Side-chain swaps in a minibinder against a Zixibacteria DUF3805 protein

A glutamine at the end of a helix is the landmark of this site, a polar side chain beside a stretch of alanines and isoleucines. It belongs to a DUF3805 domain-containing protein from an unclassified member of candidate division Zixibacteria. Nobody measured binding here; every structure and outcome is a computed prediction.

Target sequence: MKVDQRIIDRSSWDEINIDNWFKALIPPSWEVDDDDEEVIIFDPDGFGELNISFLEKVNGRSKRDIASEIIAGWADEFGQKIEYEASIIKRSRDILIVTADFISDEPEGEIEYWRIFAVIGNRLALDVNYSCDIEDRSREEEIIEGIVDSIELTEEDDIIEALTRDEEDK

Starting binder, 78 residues: SEEDDDDEKKISEEFEANGKDIDLHVQVQKDDNGDPVYVIYYIIEDKNGDLAFGFANLSKSEAKSLKDALEIQKKKLQ

Backbone model:
Amino acid sequence: MKVDQRIIDRSSWDEINIDNWFKALIPPSWEVDDDDEEVIIFDPDGFGELNISFLEKVNGRSKRDIASEIIAGWADEFGQKIEYEASIIKRSRDILIVTADFISDEPEGEIEYWRIFAVIGNRLALDVNYSCDIEDRSREEEIIEGIVDSIELTEEDDIIEALTRDEEDK
Amino acid sequence: SEEDDDDEKKISEEFEANGKDIDLHVQVQKDDNGDPVYVIYYIIEDKNGDLAFGFANLSKSEAKSLKDALEIQKKKLQ
């Protein structure tokens, strides 16, 4: 019997603020590559990458209904590959975080491990994806969960409208 | 209005068991050979508001077995 589901100690971590639309805590040695479409968080000496991007505006729907819609999309796109383990990392009045994982075969021979998250706030939701080589799947797991658990989302209309307008133009 | 039977590809059932709300969904997809695969996902909420999600891929025979098992459970809850 093991109790391995605790959130890692984050007291030494740095707070990052990504263009005022979300904040997170990351370990001191980890780096952030922030561009217009996505944010990449990683350890330069590490194993994988955490990618964060805008998913959708909440539009007054409940967090459960949005999670259900997102899970339906995951089932449609990845359902034949998703392992039977899905879980909720966090639920509060302000945030719901759901996650799943799968293994993806690449044509060029490397087998990748993916852990996908949806971070659903009061006004917007984020698409959060971790990927690494399959052999490394557990090496950063607690750290990644710690980062994702720390995410706080903006509720400012100006910022949300800017993000939504950009996604509609794509 | 063209794809009036899209609901046949997505089936959902909502019921309550042991104080938990269960929302079960089935999607019929095709594998690389064109054979049907039954992708199941579910949402379970208990009385404290705790949620669980899960996925399963079932063959046709496994999906039939699950359907039969669910019918038995529904009779027990009546």

The binder laid three strands across the target helix and its neighboring sheet. Binder Tyr41, Phe53 and Phe55 surrounded target Ile71. On one side, binder Gln29, Lys30 and Asn57 hydrogen-bonded to the landmark, target Gln80; on the other, binder Glu45 formed a salt bridge with target Arg64. This design was the initial baseline, and each mutant was built on and compared with the baseline of the moment. All swaps were in the binder.

V39F+A56T left predicted binding about unchanged. In strand 3, Val39 had rested against target Gly79, and phenylalanine reached Gln80 as well. In strand 4, Thr56 brushed target Glu85, where alanine had made no lasting contact. Meanwhile, binder Gln29 and Lys30 lost their hydrogen bonds to the target, so gains and losses may have cancelled. Neither swap was kept.

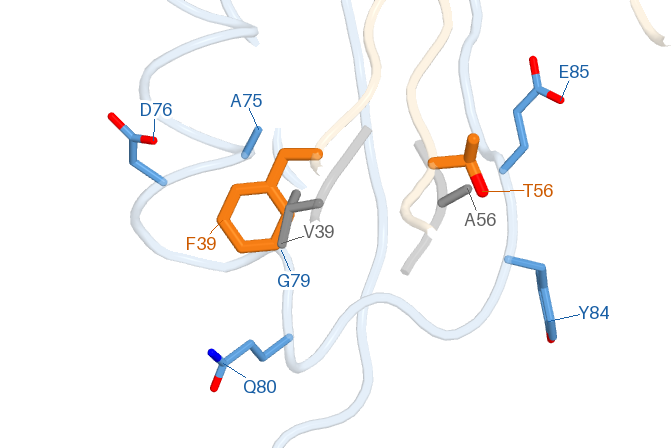
V39F+A56T, with old side chains in gray, new ones in orange, and target residues including Gly79, Gln80 and Glu85 in blue. Dashes in these pictures mark polar contacts in a single prediction; some don't hold up in repeat predictions, and the text doesn't count them.

V39L reduced predicted binding and was dropped. Valine had sat against target Gly79, but the leucine mutant could not be placed reliably. Bulk alone is a poor explanation, since the larger phenylalanine had been tolerated alongside A56T. Shape may matter, or the fact that valine and phenylalanine both suit strands better than leucine does.

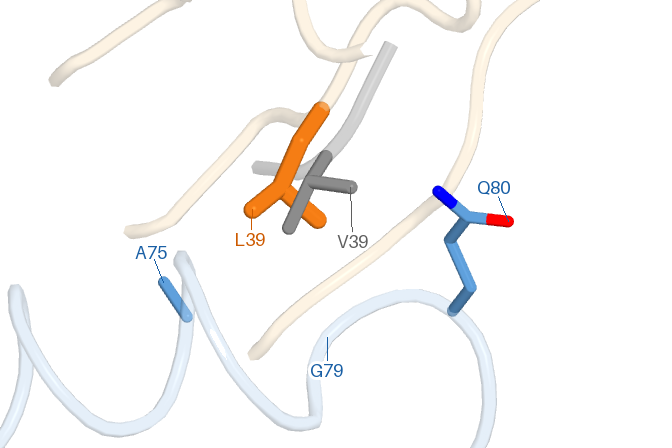
V39L beside target Ala75, Gly79 and Gln80.

With D50E, the modelled interaction stayed much the same. Asp50, in strand 4, had only grazed target Arg91, and glutamate found no steady partner. Lengthening a peripheral side chain while keeping its charge apparently mattered little, and the baseline stood.

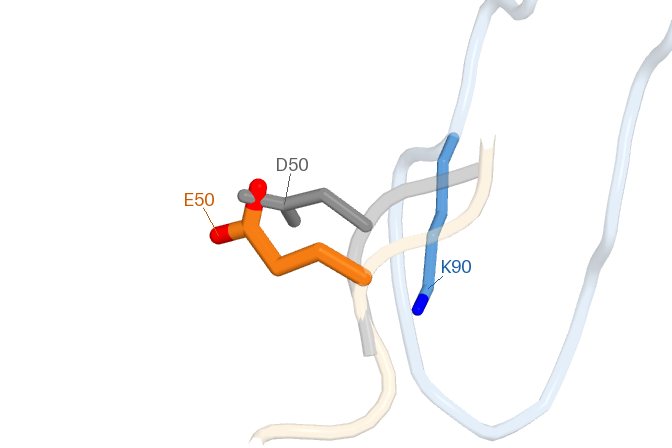
D50E shown with target Lys90.

Q29E was disfavored by the calculation. From strand 2, Gln29 had hydrogen-bonded to target Gln80 and the backbone of Ala75; the mutant had no dependable pose. Glutamate cannot donate a hydrogen bond to a backbone carbonyl, and it would bring negative charge near target Asp76. Either could have contributed, and glutamine stayed.

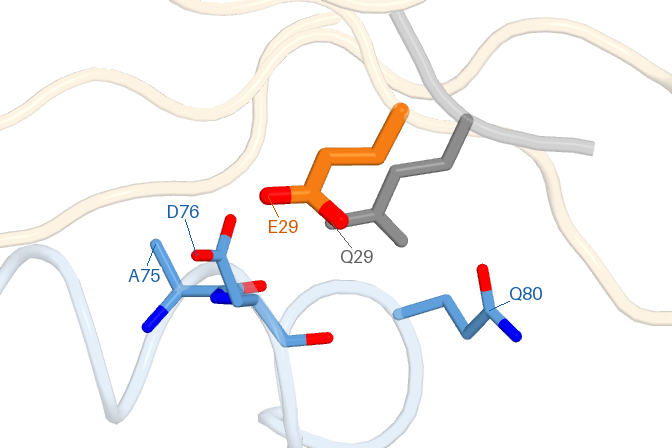
Q29E near target Ala75, Asp76 and Gln80.

The modelled interface deteriorated with D31P, which was also discarded. Asp31 had made only glancing contact with target Gln80, yet with proline the binder's position became uncertain. Proline lacks a backbone NH and restricts the chain, so it may have distorted strand 2 next to binder Lys30, whose backbone bonded to that glutamine.

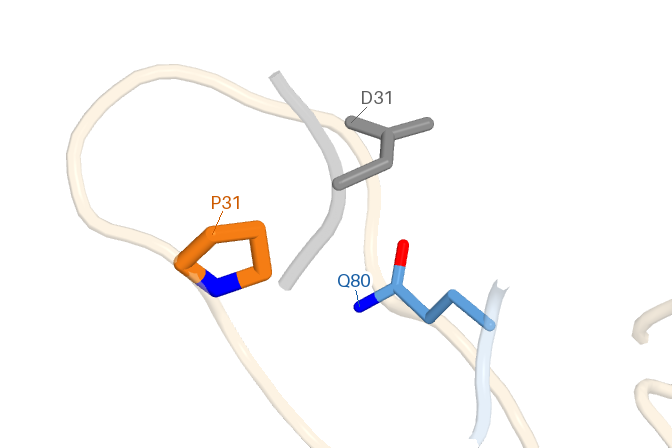
D31P laid onto the baseline pose, beside target Gln80.

Q29K+K30S made the modelled interaction weaker and was not kept. Both original residues had hydrogen-bonded to target Gln80, and no trustworthy arrangement emerged without them. Lys30 had used its backbone, which serine retains, so suspicion falls more on losing the Gln29 amide, although the swaps were not tested separately.

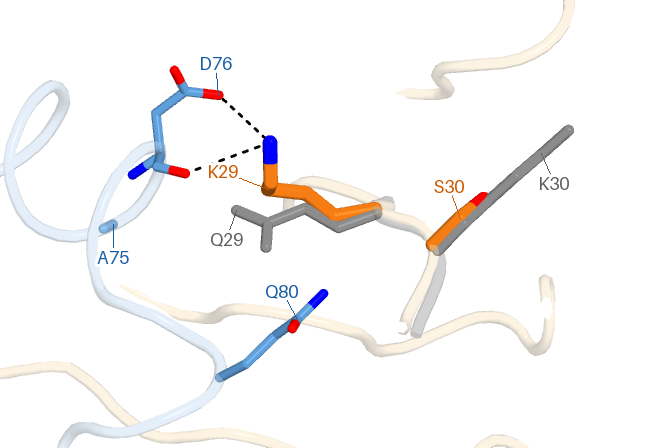
Q29K+K30S with target Ala75, Asp76 and Gln80.

Predicted binding was reduced by Y41F+F55H. Tyr41, in strand 3, had covered target Ile71, Ala72 and Ala75, while Phe55, in strand 4, lay among Ile71, Trp74, Ala75, Ile82 and Ala86. The mutant's contacts were too uncertain to read. A smaller, polar histidine would plausibly suit that greasy hollow poorly, but the missing tyrosine hydroxyl could also have mattered. Both original rings stayed.

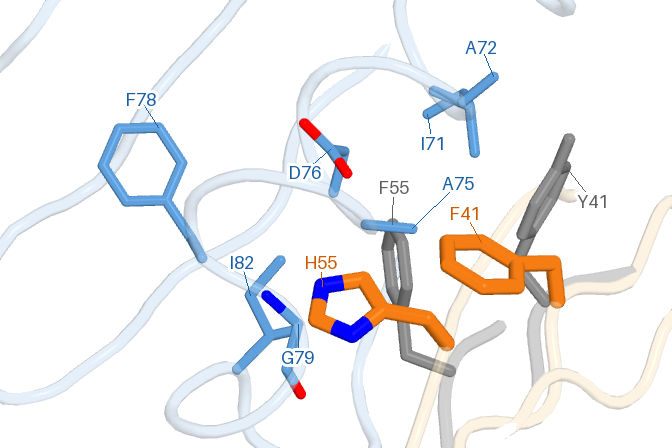
Y41F+F55H laid onto the baseline pose, with target residues including Ile71, Ala72, Ala75 and Ile82.

The calculation disfavored V39Q. In place of valine's contact with target Gly79, it offered no well-defined complex. Glycine leaves the helix backbone exposed, and a flexible amide may cover that flat spot less well than valine or a phenyl ring. The starting design remained the baseline.

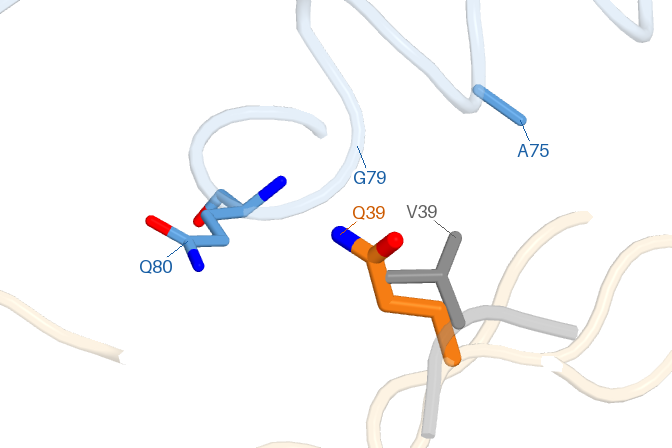
V39Q beside target Ala75, Gly79 and Gln80.

Q27L+N48D improved predicted binding and became the new baseline. In strand 2, Gln27 had skimmed target Ala72, Ala75 and Asp76, whereas leucine settled against Ala75 and Asp76. Binder Gln29 gave up its hydrogen bond to the Ala75 backbone. Loop position 48 had no steady target contact before or after. Added nonpolar packing is the visible explanation, but Asp48 might have helped the loop, so the credit belongs to the pair.

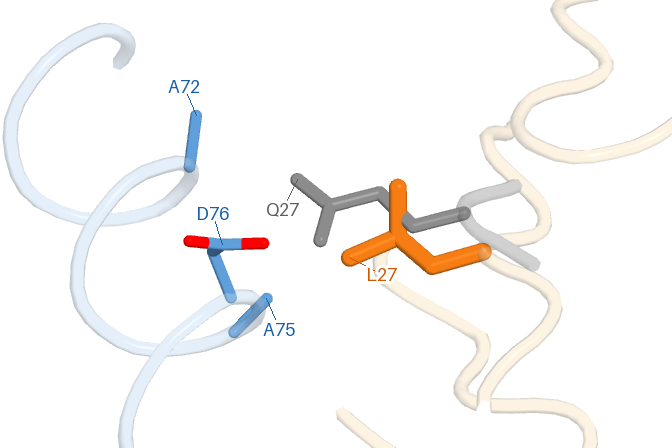
The Q27L swap with target Ala72, Ala75 and Asp76.

With A52S+F53H, the modelled interface deteriorated sharply. In strand 4, Ala52 had lightly touched target Ile88, while Phe53 pressed against Ile71, Ile88 and Val98, where the target's helix meets its sheet. The mutant found no convincing placement and was dropped. Burying histidine among aliphatic side chains without a hydrogen-bond partner is a likely cost, though serine may have added to it.

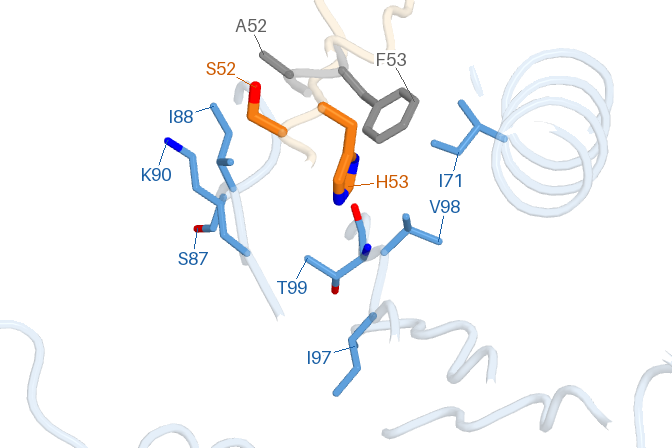
A52S+F53H among target residues including Ile71, Ile88 and Val98.

L27I made the modelled interaction much stronger and was carried forward with Asp48. Leucine had packed against target Ala75 and Asp76, while isoleucine only just reached them, so direct contact does not explain the gain. Isoleucine branches at its beta carbon and favors an extended backbone, and it may have steadied the sheet that presents the other interface residues.

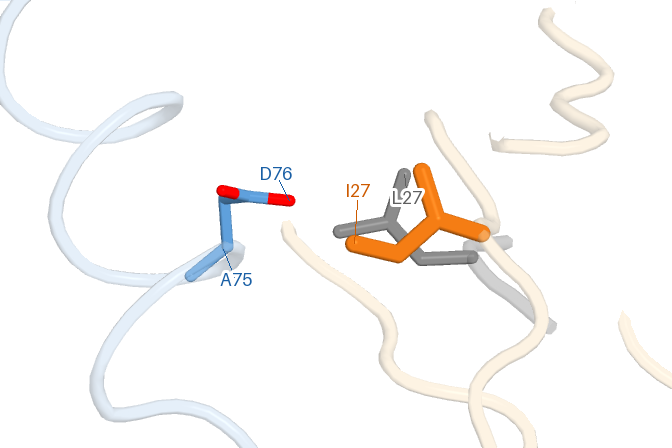
L27I next to target Ala75 and Asp76.

Predicted binding was essentially unchanged by E8N. This position lay in a binder loop away from the interface, and neither glutamate nor asparagine made a persistent target contact. The charge there seemed to matter little, and the swap was not adopted.

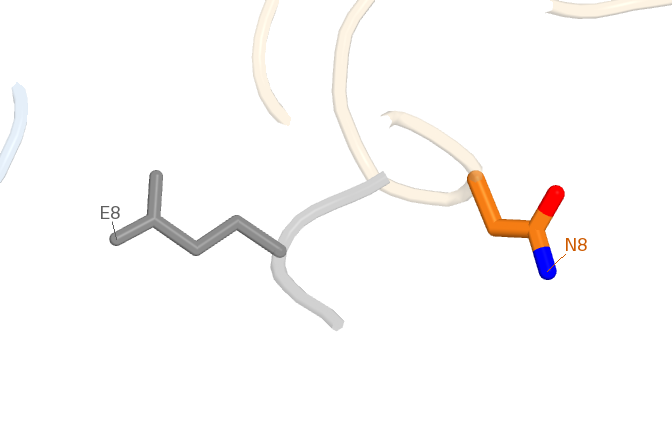
E8N with the old binder laid onto the new pose and no target residue near enough to draw.

Q29S+E45Q was strongly disfavored by the calculation. In this baseline, Gln29 hydrogen-bonded to target Gln80 and the backbone of Asp76, but the shorter serine scarcely reached Gln80. In strand 3, the Glu45 salt bridge to target Arg64 became a hydrogen bond from neutral glutamine, and binder Leu51 also lost its packing against target Arg91. Both ends of the interface appear to have loosened, with neither swap's share known. The baseline was retained.

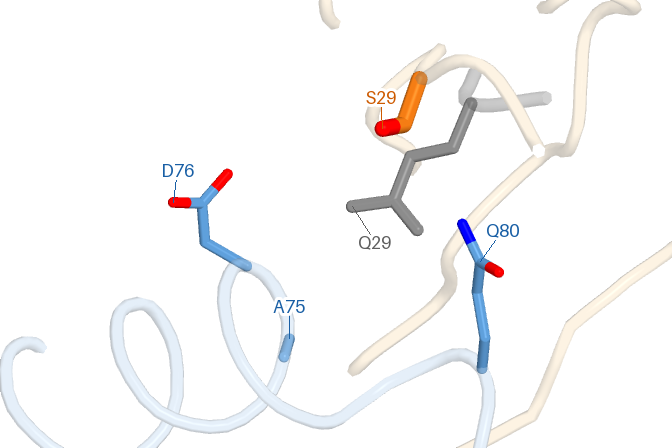
The Q29S swap with target Ala75, Asp76 and Gln80.

Y41S+F53E greatly reduced predicted binding and was set aside. Tyr41 had lain across target Ile71, Ala72 and Ala75, and Phe53 against Ala67, Ile71, Ile88 and Val98. Without them the pose was unresolved. Serine would leave much of the helix face uncovered, and glutamate would put a charge into a hydrophobic patch, so together they probably undid the central packing.

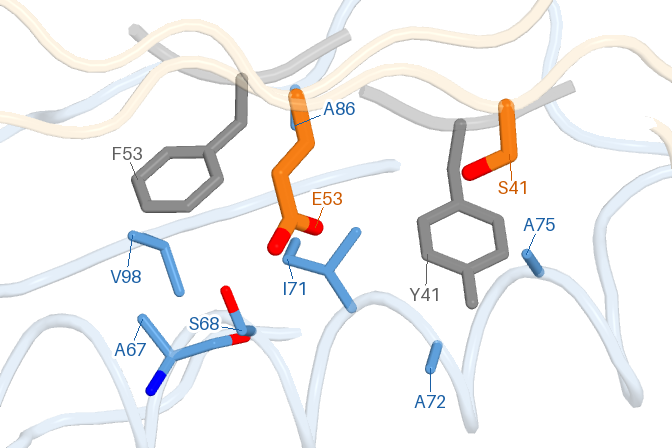
Y41S+F53E laid onto the baseline pose, with target residues including Ala67, Ile71, Ala75 and Val98.

The modelled interaction became far weaker with I27A. Isoleucine had been only marginally in touch with target Ala75 and Asp76, yet the alanine mutant had no reliable placement. Alanine is small and a poor strand former, which fits the idea that this position supports the binder's own sheet. Isoleucine stayed.

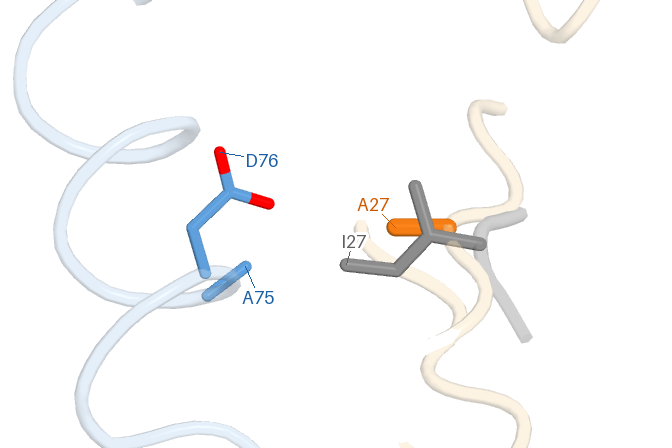
I27A next to target Ala75 and Asp76.

D23L caused the modelled interface to deteriorate severely and was not kept. Asp23, in strand 2, had been at the edge of contact with target Arg64, and leucine left the complex ill-defined. So slight a contact hardly accounts for the loss. The aspartate may have attracted the arginine at a distance or helped maintain the binder's local structure.

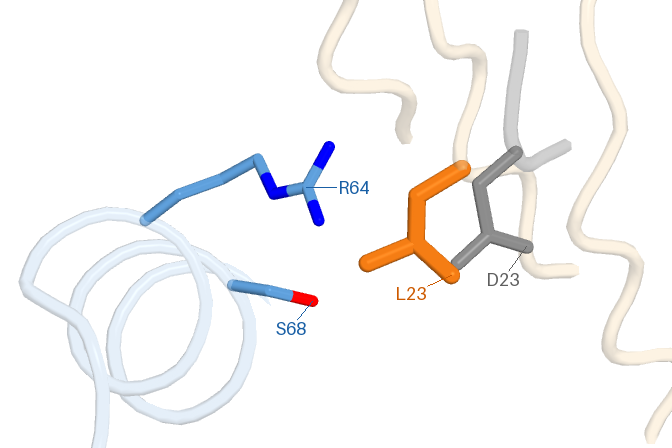
D23L near target Arg64 and Ser68.

The best design overall was the one produced by L27I. It differed from the start by Q27I+N48D, had greatly improved predicted binding, and formed a confidently modelled interface.

Final binder sequence: SEEDDDDEKKISEEFEANGKDIDLHVIVQKDDNGDPVYVIYYIIEDKDGDLAFGFANLSKSEAKSLKDALEIQKKKLQ

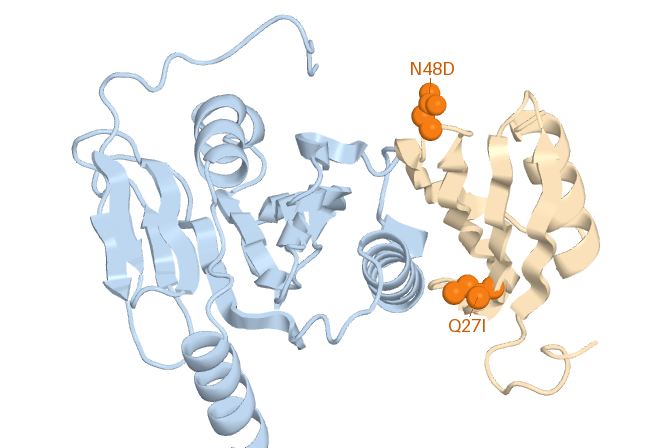
The whole final complex, with the target in pale blue, the binder in pale orange, and the Q27I+N48D side chains as orange spheres.

For this target, the predictions favored a sheet with an aromatic center: binder Tyr41 on the helix face at target Ile71 and Ala75, Phe53 against target Ile88 and Val98, and Phe55 beside target Trp74 and Ile82. At one end they favored a neutral amide at binder position 29 to meet target Gln80, with valine at 39 over target Gly79. At the other they favored acids, binder Glu45 and Asp23, near target Arg64. The evidence for the aromatics and Glu45 came from contacts and paired swaps only. Binder Val37, Ile43 and Leu51 added packing, while Tyr42, Asn57 and the backbones of Lys30 and Gly49 added hydrogen bonds, though none was tested alone.

The clearest single-swap gain came from isoleucine at binder position 27, which suggests that a hydrophobic, strand-forming residue can matter even with little target contact. The changes to avoid, by these predictions, were polar or charged replacements in the aromatic center, glutamate at 29, leucine or glutamine at 39, proline at 31, alanine at 27, and removal of the acids facing target Arg64.